Mutations in an antibody Fv against an Sm-like protein

The target is a putative snRNP Sm-like protein from the TACK group of archaea: MSEPATQQLMDSSFGKTVLLVLKGGKTIRGLLKNYDIYLNVVLENAEEVSQDGKSRDLGTIVVRGDNIVIVSPVAQG

The starting antibody Fv is: VH: QVQLVQSGSELKKPGASVRISCKASGYTFTEHETNWVRQAPGQGLEWMGWIFALLGRSTYAQAFTGRFVFSLDTSVNTAYLQINSLEAGDTAVYYCARDLEGHVGALGYWGQGTLVTVSS VL: QSALTQPPSASGSPGQSVTISCTGTSSNIGRYDYVSWYQQHPGSAPKLIIYEVSKRPSGVPDRFSGSKSGNTASLTVSGLQAEDEADYYCSSLAPGQRLVFGGGTKLTVL

Predicted starting complex, target first:
């Protein structure tokens, strides 16, 4: 179960592009299309962002909540 | 290209059950919520909820948390709405709908609607 | 009882502009920029004409425009034509990944 502050962040991020930092340091960006109370998230138009600035398209993916370290809204481009 | 094709109209008696189908094509069915919307004769649109295969989730609007059941058959890209213990007040057109790609809360694709008539 | 309040009817003459209001709360329209408008002719499914407050899907004329201020969204139909005679519904995102609709407005072109 997520904490109340975490639920507020997810609610405010719903339908927006977010940046996820995963365990192991991988960074993934995508539209927060859906999520559950365990913070499993569905990202649409997801991409893995590497340290060299290149990205790899992932399409629509599920990221398990237990692998997420950071959720960050992405500034409007 | 995105299409939602619903099953035909139904005439039922009170107390019966009905199952409406919504067959999807032109997109990856499991990656999008299927929304259900009711419209009683001469009345407005009511959002009933959605079902989503990828997370195994459904959400029902409060008014629809009893006799109304959403389900999926992903092998044939079809969503279902079942209405149990039909009442006269269930007479309505039922629509399935999907969001625009890349957006939430913007139902850009609609089925043609299924009229369910409940009368003695 | 719809969650969003719209006037039950509106009217205008050909060539005029009409604005239809949609009033919600700080929990829906006031919280999210996910307001949509739908046009529905008799016997047809609703058609999305505005999303994300003010954006138009491809094929929707620019005489349809949307806006919001506080807890109230507005649809403006300018240059009214006979074909604009229809029912209009607003919707908004609500907490818990839910949608809510307005009660609908019947637009008559006189």
């Amino acid at each position: 179960m997520s904490e109340p502050a975490t639920q507020q962040l997810m609610d405010s991020s719903f339908g927006k592009t977010v940046l996820l930092v995963l365990k192991g340091g991988k960074t993934i960006r995508g539209l927060l299309k859906n999520y559950d109370i365990y913070l499993n998230v569905v990202l649409e138009n997801a991409e893995e962002v590497s340290q060299d600035g290149k990205s790899r398209d992932l399409g629509t993916i599920v990221v398990r909540g237990d692998n997420i370290v950071i959720v960050s809204p992405v500034a409007q481009g | 290209q995105v299409q939602l094709v619903q099953s035909g109209s139904e005439l039922k008696k009170p107390g019966a059950s009905v199952r409406i189908s919504c067959k999807a094509s032109g997109y990856t069915f499991t990656e999008h919520e299927t929304n259900w919307v009711r419209q009683a004769p001469g009345q407005g649109l009511e959002w009933m909820g959605w079902i989503f295969a990828l997370l195994g989730r459904s959400t029902y609007a409060q008014a629809f948390t009893g006799r109304f059941v959403f389900s999926l058959d992903t092998s044939v890209n079809t969503a279902y709405l079942q209405i149990n213990s039909l009442e006269a007040g269930d007479t309505a057109v039922y629509y399935c709908a999907r969001d625009l790609e890349g957006h939430v809360g913007a139902l850009g694709y609609w089925g043609q609607g299924t009229l369910v008539t409940v009368s003695s | 009882q719809s969650a969003l309040t719209q006037p039950p009817s509106a009217s205008g003459s050909p060539g005029q502009s009409v604005t239809i209001s949609c009033t919600g709360t700080s929990s829906n329209i006031g919280r999210y920029d996910y307001v949509s408008w739908y046009q529905q002719h008799p016997g047809s499914a609703p058609k999305l004409i505005i999303y994300e407050v003010s954006k138009r899907p491809s094929g929707v004329p620019d005489r349809f425009s949307g806006s919001k201020s506080g807890n109230t969204a507005s649809l403006t139909v300018s240059g009214l034509q006979a074909e604009d005679e229809a029912d209009y519904y607003c919707s908004s995102l609500a907490p818990g990944q839910r949608l809510v609709f307005g009660g609908g407005t019947k637009l008559t072109v006189l």

Residues are numbered sequentially along each chain. Nothing here has been made or assayed, so all structures and binding outcomes are predictions.

The site runs from a target helix bearing Asp11, through Phe14 and Gly15, to strands bearing Lys33, Asn34, Tyr35, Val42, Glu44 and Val62. Heavy-chain CDR-H2 lies over Asn34, Tyr35 and the two valines, heavy-chain Glu33 and Asp99 form salt bridges with target Lys33, and the light chain faces Asp11, Phe14 and Gly15. Each candidate is compared with the parent sequence, the best design up to that point.

The first candidate changes heavy-chain glycine 102 to valine and scores below the parent sequence. The glycine backbone hydrogen-bonds to target Glu44, whereas the mutant has no reliable docked structure. Valine branches close to the backbone and may disfavor the loop shape this bond needs.

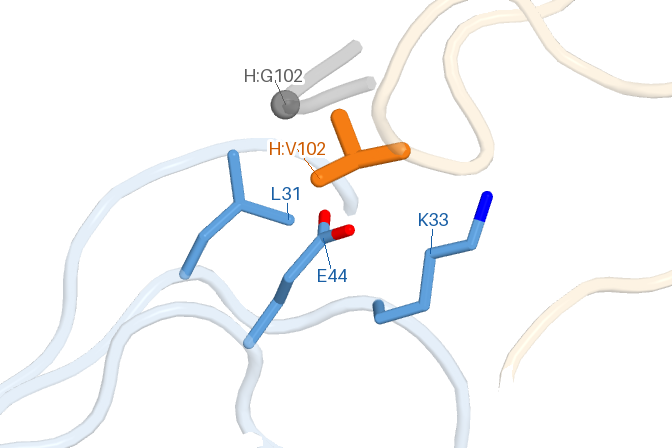
Heavy-chain glycine 102 to valine, overlaid on the parent pose near target Leu31, Lys33 and Glu44, with the old side chain gray, the new one orange and target residues blue. In every panel, a dashed line is a polar contact in that particular model; only those that persist from model to model count as bonds in the text.

Mutating heavy-chain leucine 55 to tryptophan scores far below the parent sequence. Leucine rests against target Asn34, Tyr35 and Val42; with tryptophan, the complex cannot be modelled with confidence. The large indole ring probably does not fit.

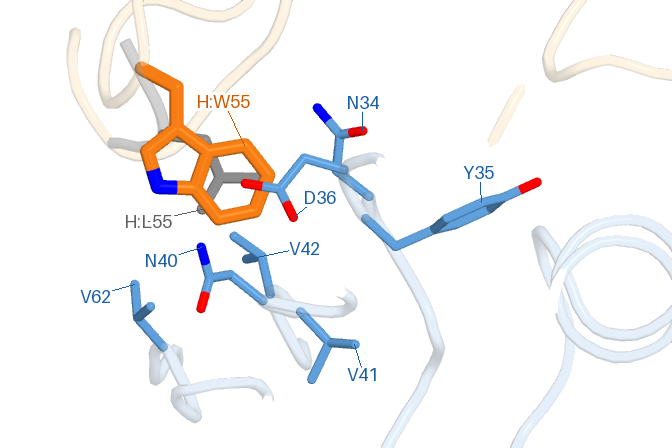
Heavy-chain leucine 55 to tryptophan, with target Asn34, Tyr35 and Val42.

A candidate combining heavy-chain leucine 55 to valine, heavy-chain valine 104 to leucine and light-chain tyrosine 32 to lysine falls far below the parent sequence. The original residues contact target Asn34, Tyr35 and Val42; Phe14 and Gly15; and Asp11, respectively. No dependable pose emerges, and the loss cannot be assigned to one mutation.

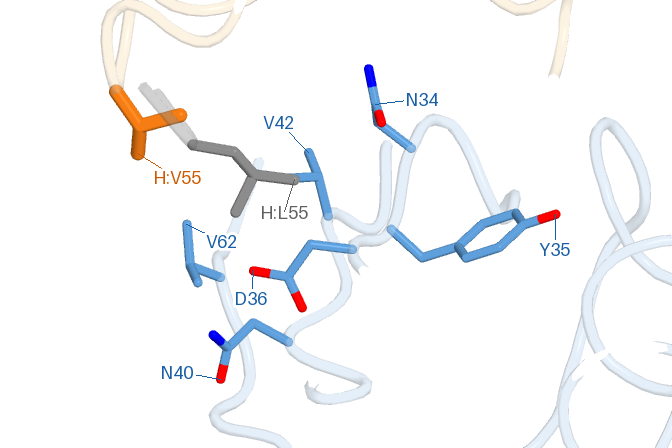
Heavy-chain leucine 55 to valine, overlaid on the parent pose near target Asn34, Tyr35 and Val42.

With heavy-chain leucine 54 to alanine, the candidate scores far below the parent sequence. Leucine covers target Val42 and Val62, and without it the binding geometry becomes uncertain. A methyl group is likely too short to bury this hydrophobic pair.

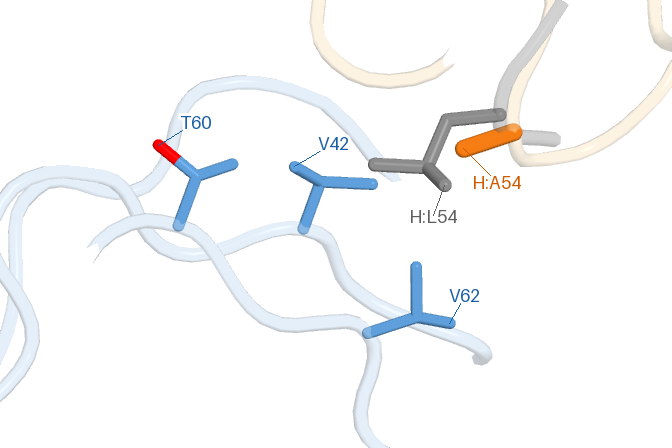
Heavy-chain leucine 54 to alanine, with target Val42, Thr60 and Val62.

Heavy-chain valine 104 to leucine, now alone, scores below the parent sequence. Leucine keeps the contacts with target Phe14 and Gly15 and also reaches Lys33. The contacts do not explain the drop, though the longer side chain may be crowded.

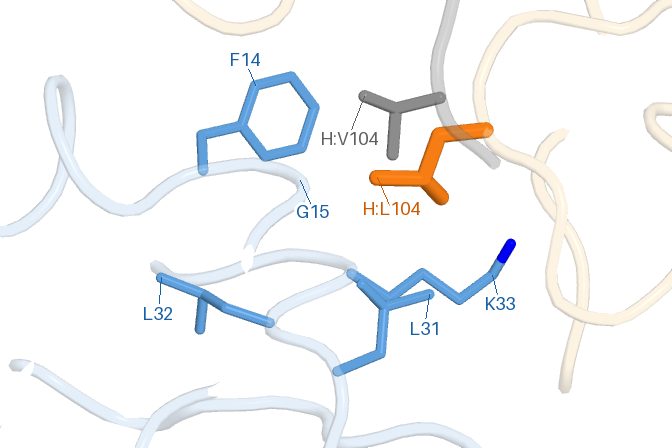
Heavy-chain valine 104 to leucine, with target Phe14, Gly15 and Lys33.

Three heavy-chain mutations together, phenylalanine 52 to leucine, leucine 54 to glutamine and aspartate 99 to glutamine, land far below the parent sequence. No credible complex is predicted. The set removes an aromatic ring from target Asn34 and Val42, puts a polar group at Val42 and Val62, and neutralizes a partner of Lys33. Any of these could contribute.

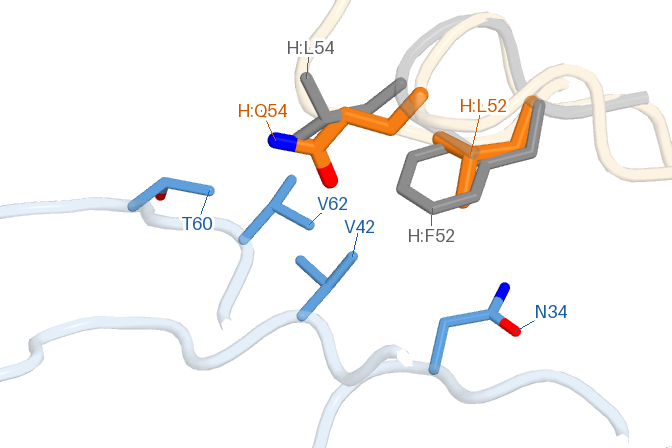
Heavy-chain phenylalanine 52 to leucine and leucine 54 to glutamine, overlaid on the parent pose near target Asn34, Val42 and Val62.

Changing heavy-chain glutamate 101 to proline scores above the parent sequence. Glutamate sits near the equally negative target Glu44, which proline only grazes. Relief of that repulsion is the likely benefit, and proline may also stiffen CDR-H3. Elsewhere, light-chain Tyr34 gains a hydrogen bond to the backbone of target Phe14. This candidate becomes the parent sequence.

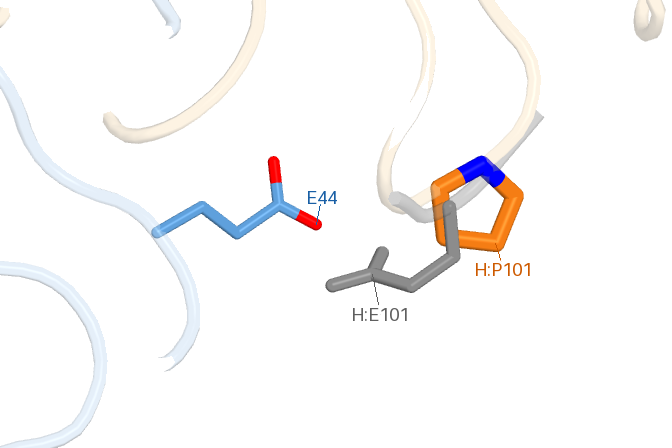
Heavy-chain glutamate 101 to proline, with target Glu44.

Light-chain glycine 96 to serine scores about level with the parent sequence. Glycine has no consistent target contact and serine only brushes target Asp11, so little changes and glycine stays.

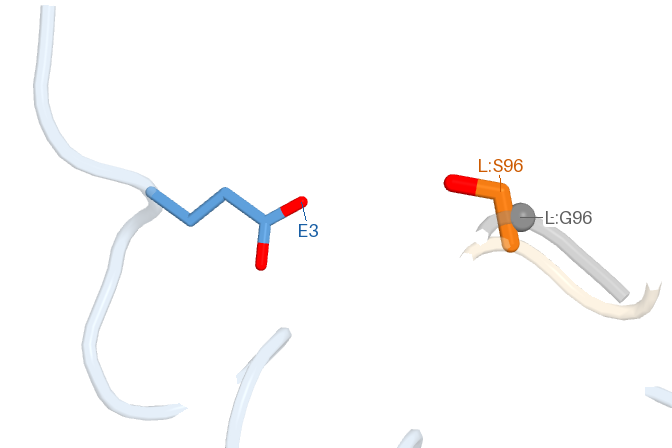
Light-chain glycine 96 to serine, with target Glu3.

The candidate carrying heavy-chain leucine 54 to tryptophan scores far below the parent sequence. Tryptophan lies against target Thr60, Ile61 and Val62 but gives up Val42, and a new backbone hydrogen bond from heavy-chain His103 to target Lys33 does not compensate. Taken with the alanine result, this suggests that the position needs a side chain sized to cover both valines.

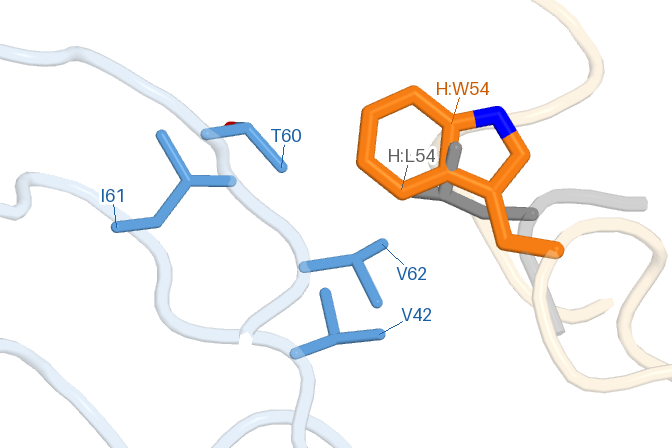
Heavy-chain leucine 54 to tryptophan, with target Val42, Thr60, Ile61 and Val62.

Heavy-chain glutamate 31 to phenylalanine, heavy-chain glycine 102 to asparagine and light-chain proline 95 to glycine together score above the parent sequence. Phe31 still lies against target Thr60, without the hydrogen bond glutamate makes in the parent. Asn102 keeps the backbone bond to target Glu44, so glycine is not required there. Light-chain position 95 stays at the fringe of target Asp11. These contacts do not reveal which mutation helps, and all three enter the parent sequence.

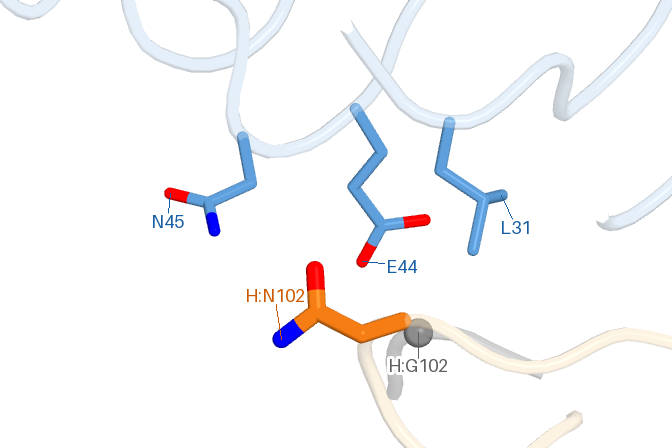
Heavy-chain glycine 102 to asparagine, with target Leu31, Glu44 and Asn45.

Mutating heavy-chain aspartate 99 to glutamate puts the candidate below the parent sequence. Both acids form a salt bridge with target Lys33, so the contacts give no reason. The extra methylene may make the geometry less comfortable.

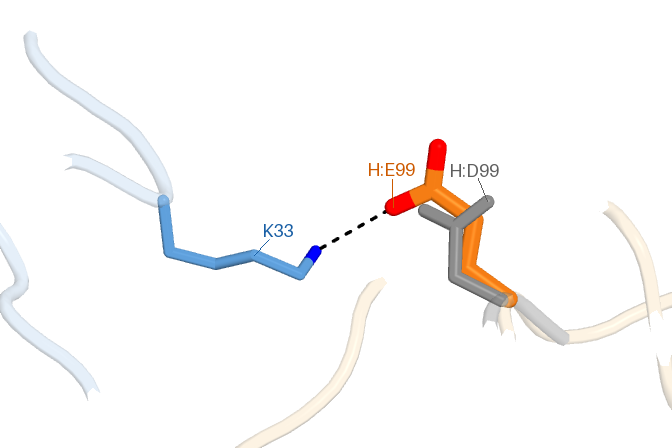
Heavy-chain aspartate 99 to glutamate, with target Lys33.

Light-chain tyrosine 32 to asparagine scores below the parent sequence. Tyrosine leans on target Asp11 and hydrogen-bonds to it, while asparagine makes no lasting contact. It can donate a hydrogen bond but apparently lacks the reach.

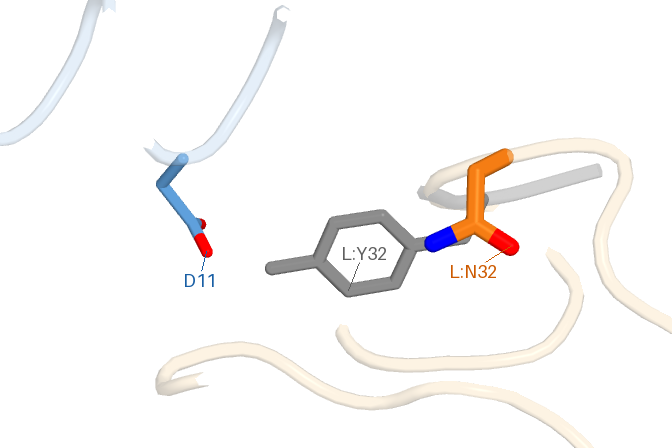
Light-chain tyrosine 32 to asparagine, with target Asp11.

With heavy-chain asparagine 102 to tyrosine, the candidate comes in below the parent sequence. The backbone bond to target Glu44 survives and the ring adds packing against Glu44 and Asn45, but light-chain Arg31 loses its salt bridge with target Asp11. The bulky ring may shift the Fv enough to disturb that distant pair.

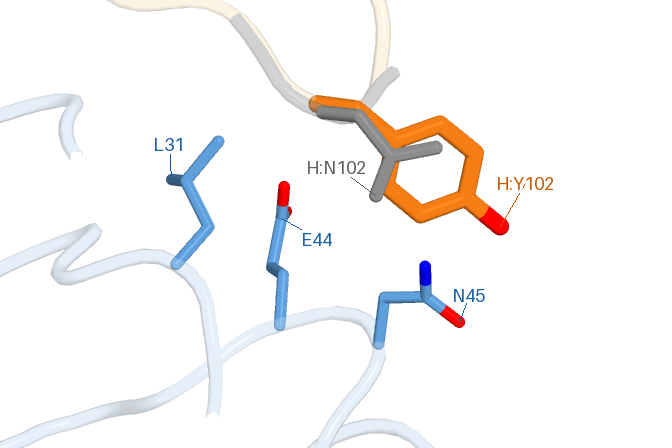
Heavy-chain asparagine 102 to tyrosine, with target Leu31, Glu44 and Asn45.

Heavy-chain leucine 55 to phenylalanine scores far below the parent sequence. The fit against target Asn34, Tyr35 and Val42 gives way to an unreliable pose, as with tryptophan and the combination containing valine. This spot seems to need leucine's shape as well as its hydrophobicity.

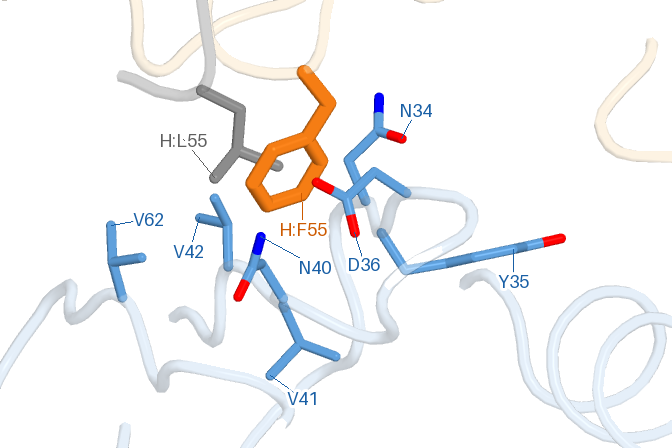
Heavy-chain leucine 55 to phenylalanine, with target Asn34, Tyr35 and Val42.

Changing light-chain glutamine 97 to glycine leaves the candidate far below the parent sequence. Glutamine lies against target Phe14 and Tyr35 and hydrogen-bonds to the Tyr35 backbone; the mutant cannot be placed confidently. Losing the side chain probably removes an anchor and may loosen CDR-L3.

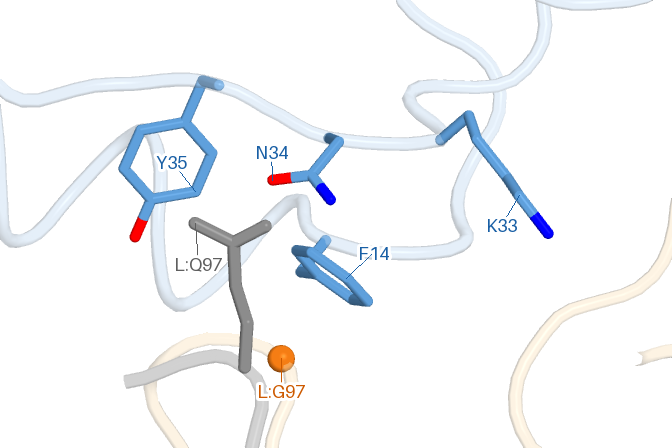
Light-chain glutamine 97 to glycine, with target Phe14, Lys33, Asn34 and Tyr35.

Light-chain tyrosine 34 to histidine scores above the parent sequence. Histidine keeps the packing and backbone hydrogen bond at target Gly15, drops the bond to Phe14 and adds contact with Lys16. Heavy-chain Glu33 and Val104 gain packing against target Lys33, while light-chain Tyr32 loses its packing against Asp11. The smaller ring may let the Fv settle closer around Lys33. Histidine joins the parent sequence.

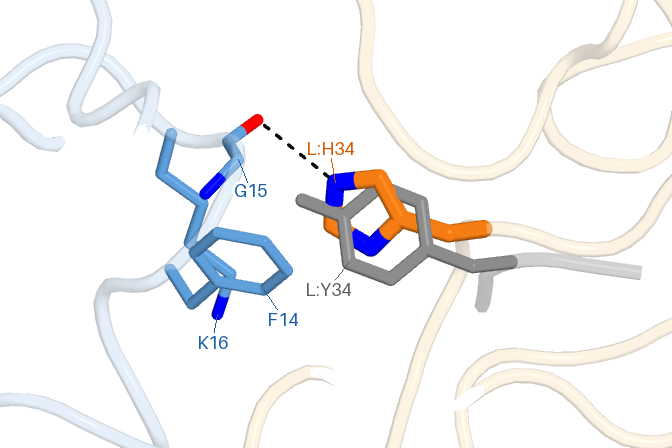
Light-chain tyrosine 34 to histidine, with target Phe14, Gly15 and Lys16.

On this background, light-chain glycine 96 to serine scores essentially even with the parent sequence. Either residue now hydrogen-bonds to target Asp11 through its own backbone, which needs no side chain. Glycine is retained.

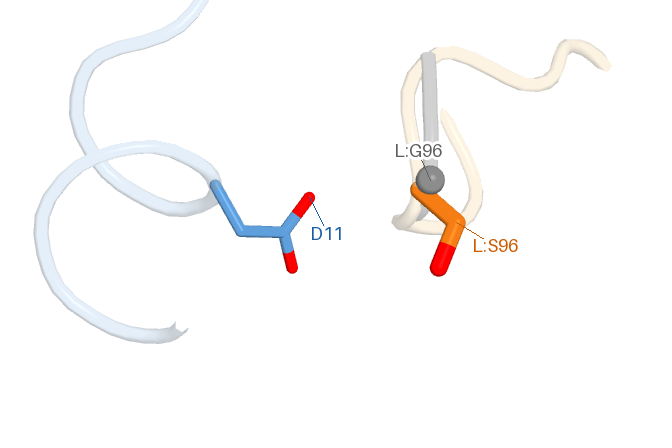
Light-chain glycine 96 to serine, with target Asp11.

The best design carries heavy-chain Phe31, Pro101 and Asn102 with light-chain Gly95 and His34. It scores far above the starting Fv, and its interface is predicted with confidence: VH: QVQLVQSGSELKKPGASVRISCKASGYTFTFHETNWVRQAPGQGLEWMGWIFALLGRSTYAQAFTGRFVFSLDTSVNTAYLQINSLEAGDTAVYYCARDLPNHVGALGYWGQGTLVTVSS VL: QSALTQPPSASGSPGQSVTISCTGTSSNIGRYDHVSWYQQHPGSAPKLIIYEVSKRPSGVPDRFSGSKSGNTASLTVSGLQAEDEADYYCSSLAGGQRLVFGGGTKLTVL

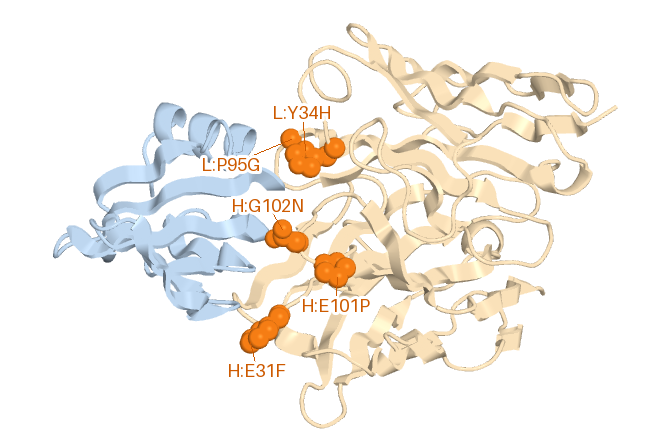
The final complex, with the target pale blue, the Fv pale orange and side chains that differ from the start as orange spheres.

For this target, the predictions favor heavy-chain leucines at 54 and 55, beside Phe52, covering target Val42, Val62, Asn34 and Tyr35. They also favor light-chain Gln97 against target Phe14 and Tyr35, and compact heavy-chain Val104 at Phe14 and Gly15. Target Lys33 is met by heavy-chain Glu33 and Asp99, with the shorter acid preferred at 99. Near target Glu44, uncharged heavy-chain Pro101 and a backbone hydrogen bond from Asn102 fare best. On the light chain, Tyr32 has the reach for target Asp11, His34 suits Gly15 and Lys16, and position 96 accepts glycine or serine.

The predictions argue against resizing either CDR-H2 leucine, placing an acid beside target Glu44, putting valine or tyrosine at heavy-chain 102, and shortening light-chain Tyr32 or Gln97. Larger side chains that touch more of the target score lower at heavy-chain 54, 102 and 104, so fit appears to matter more than added contact.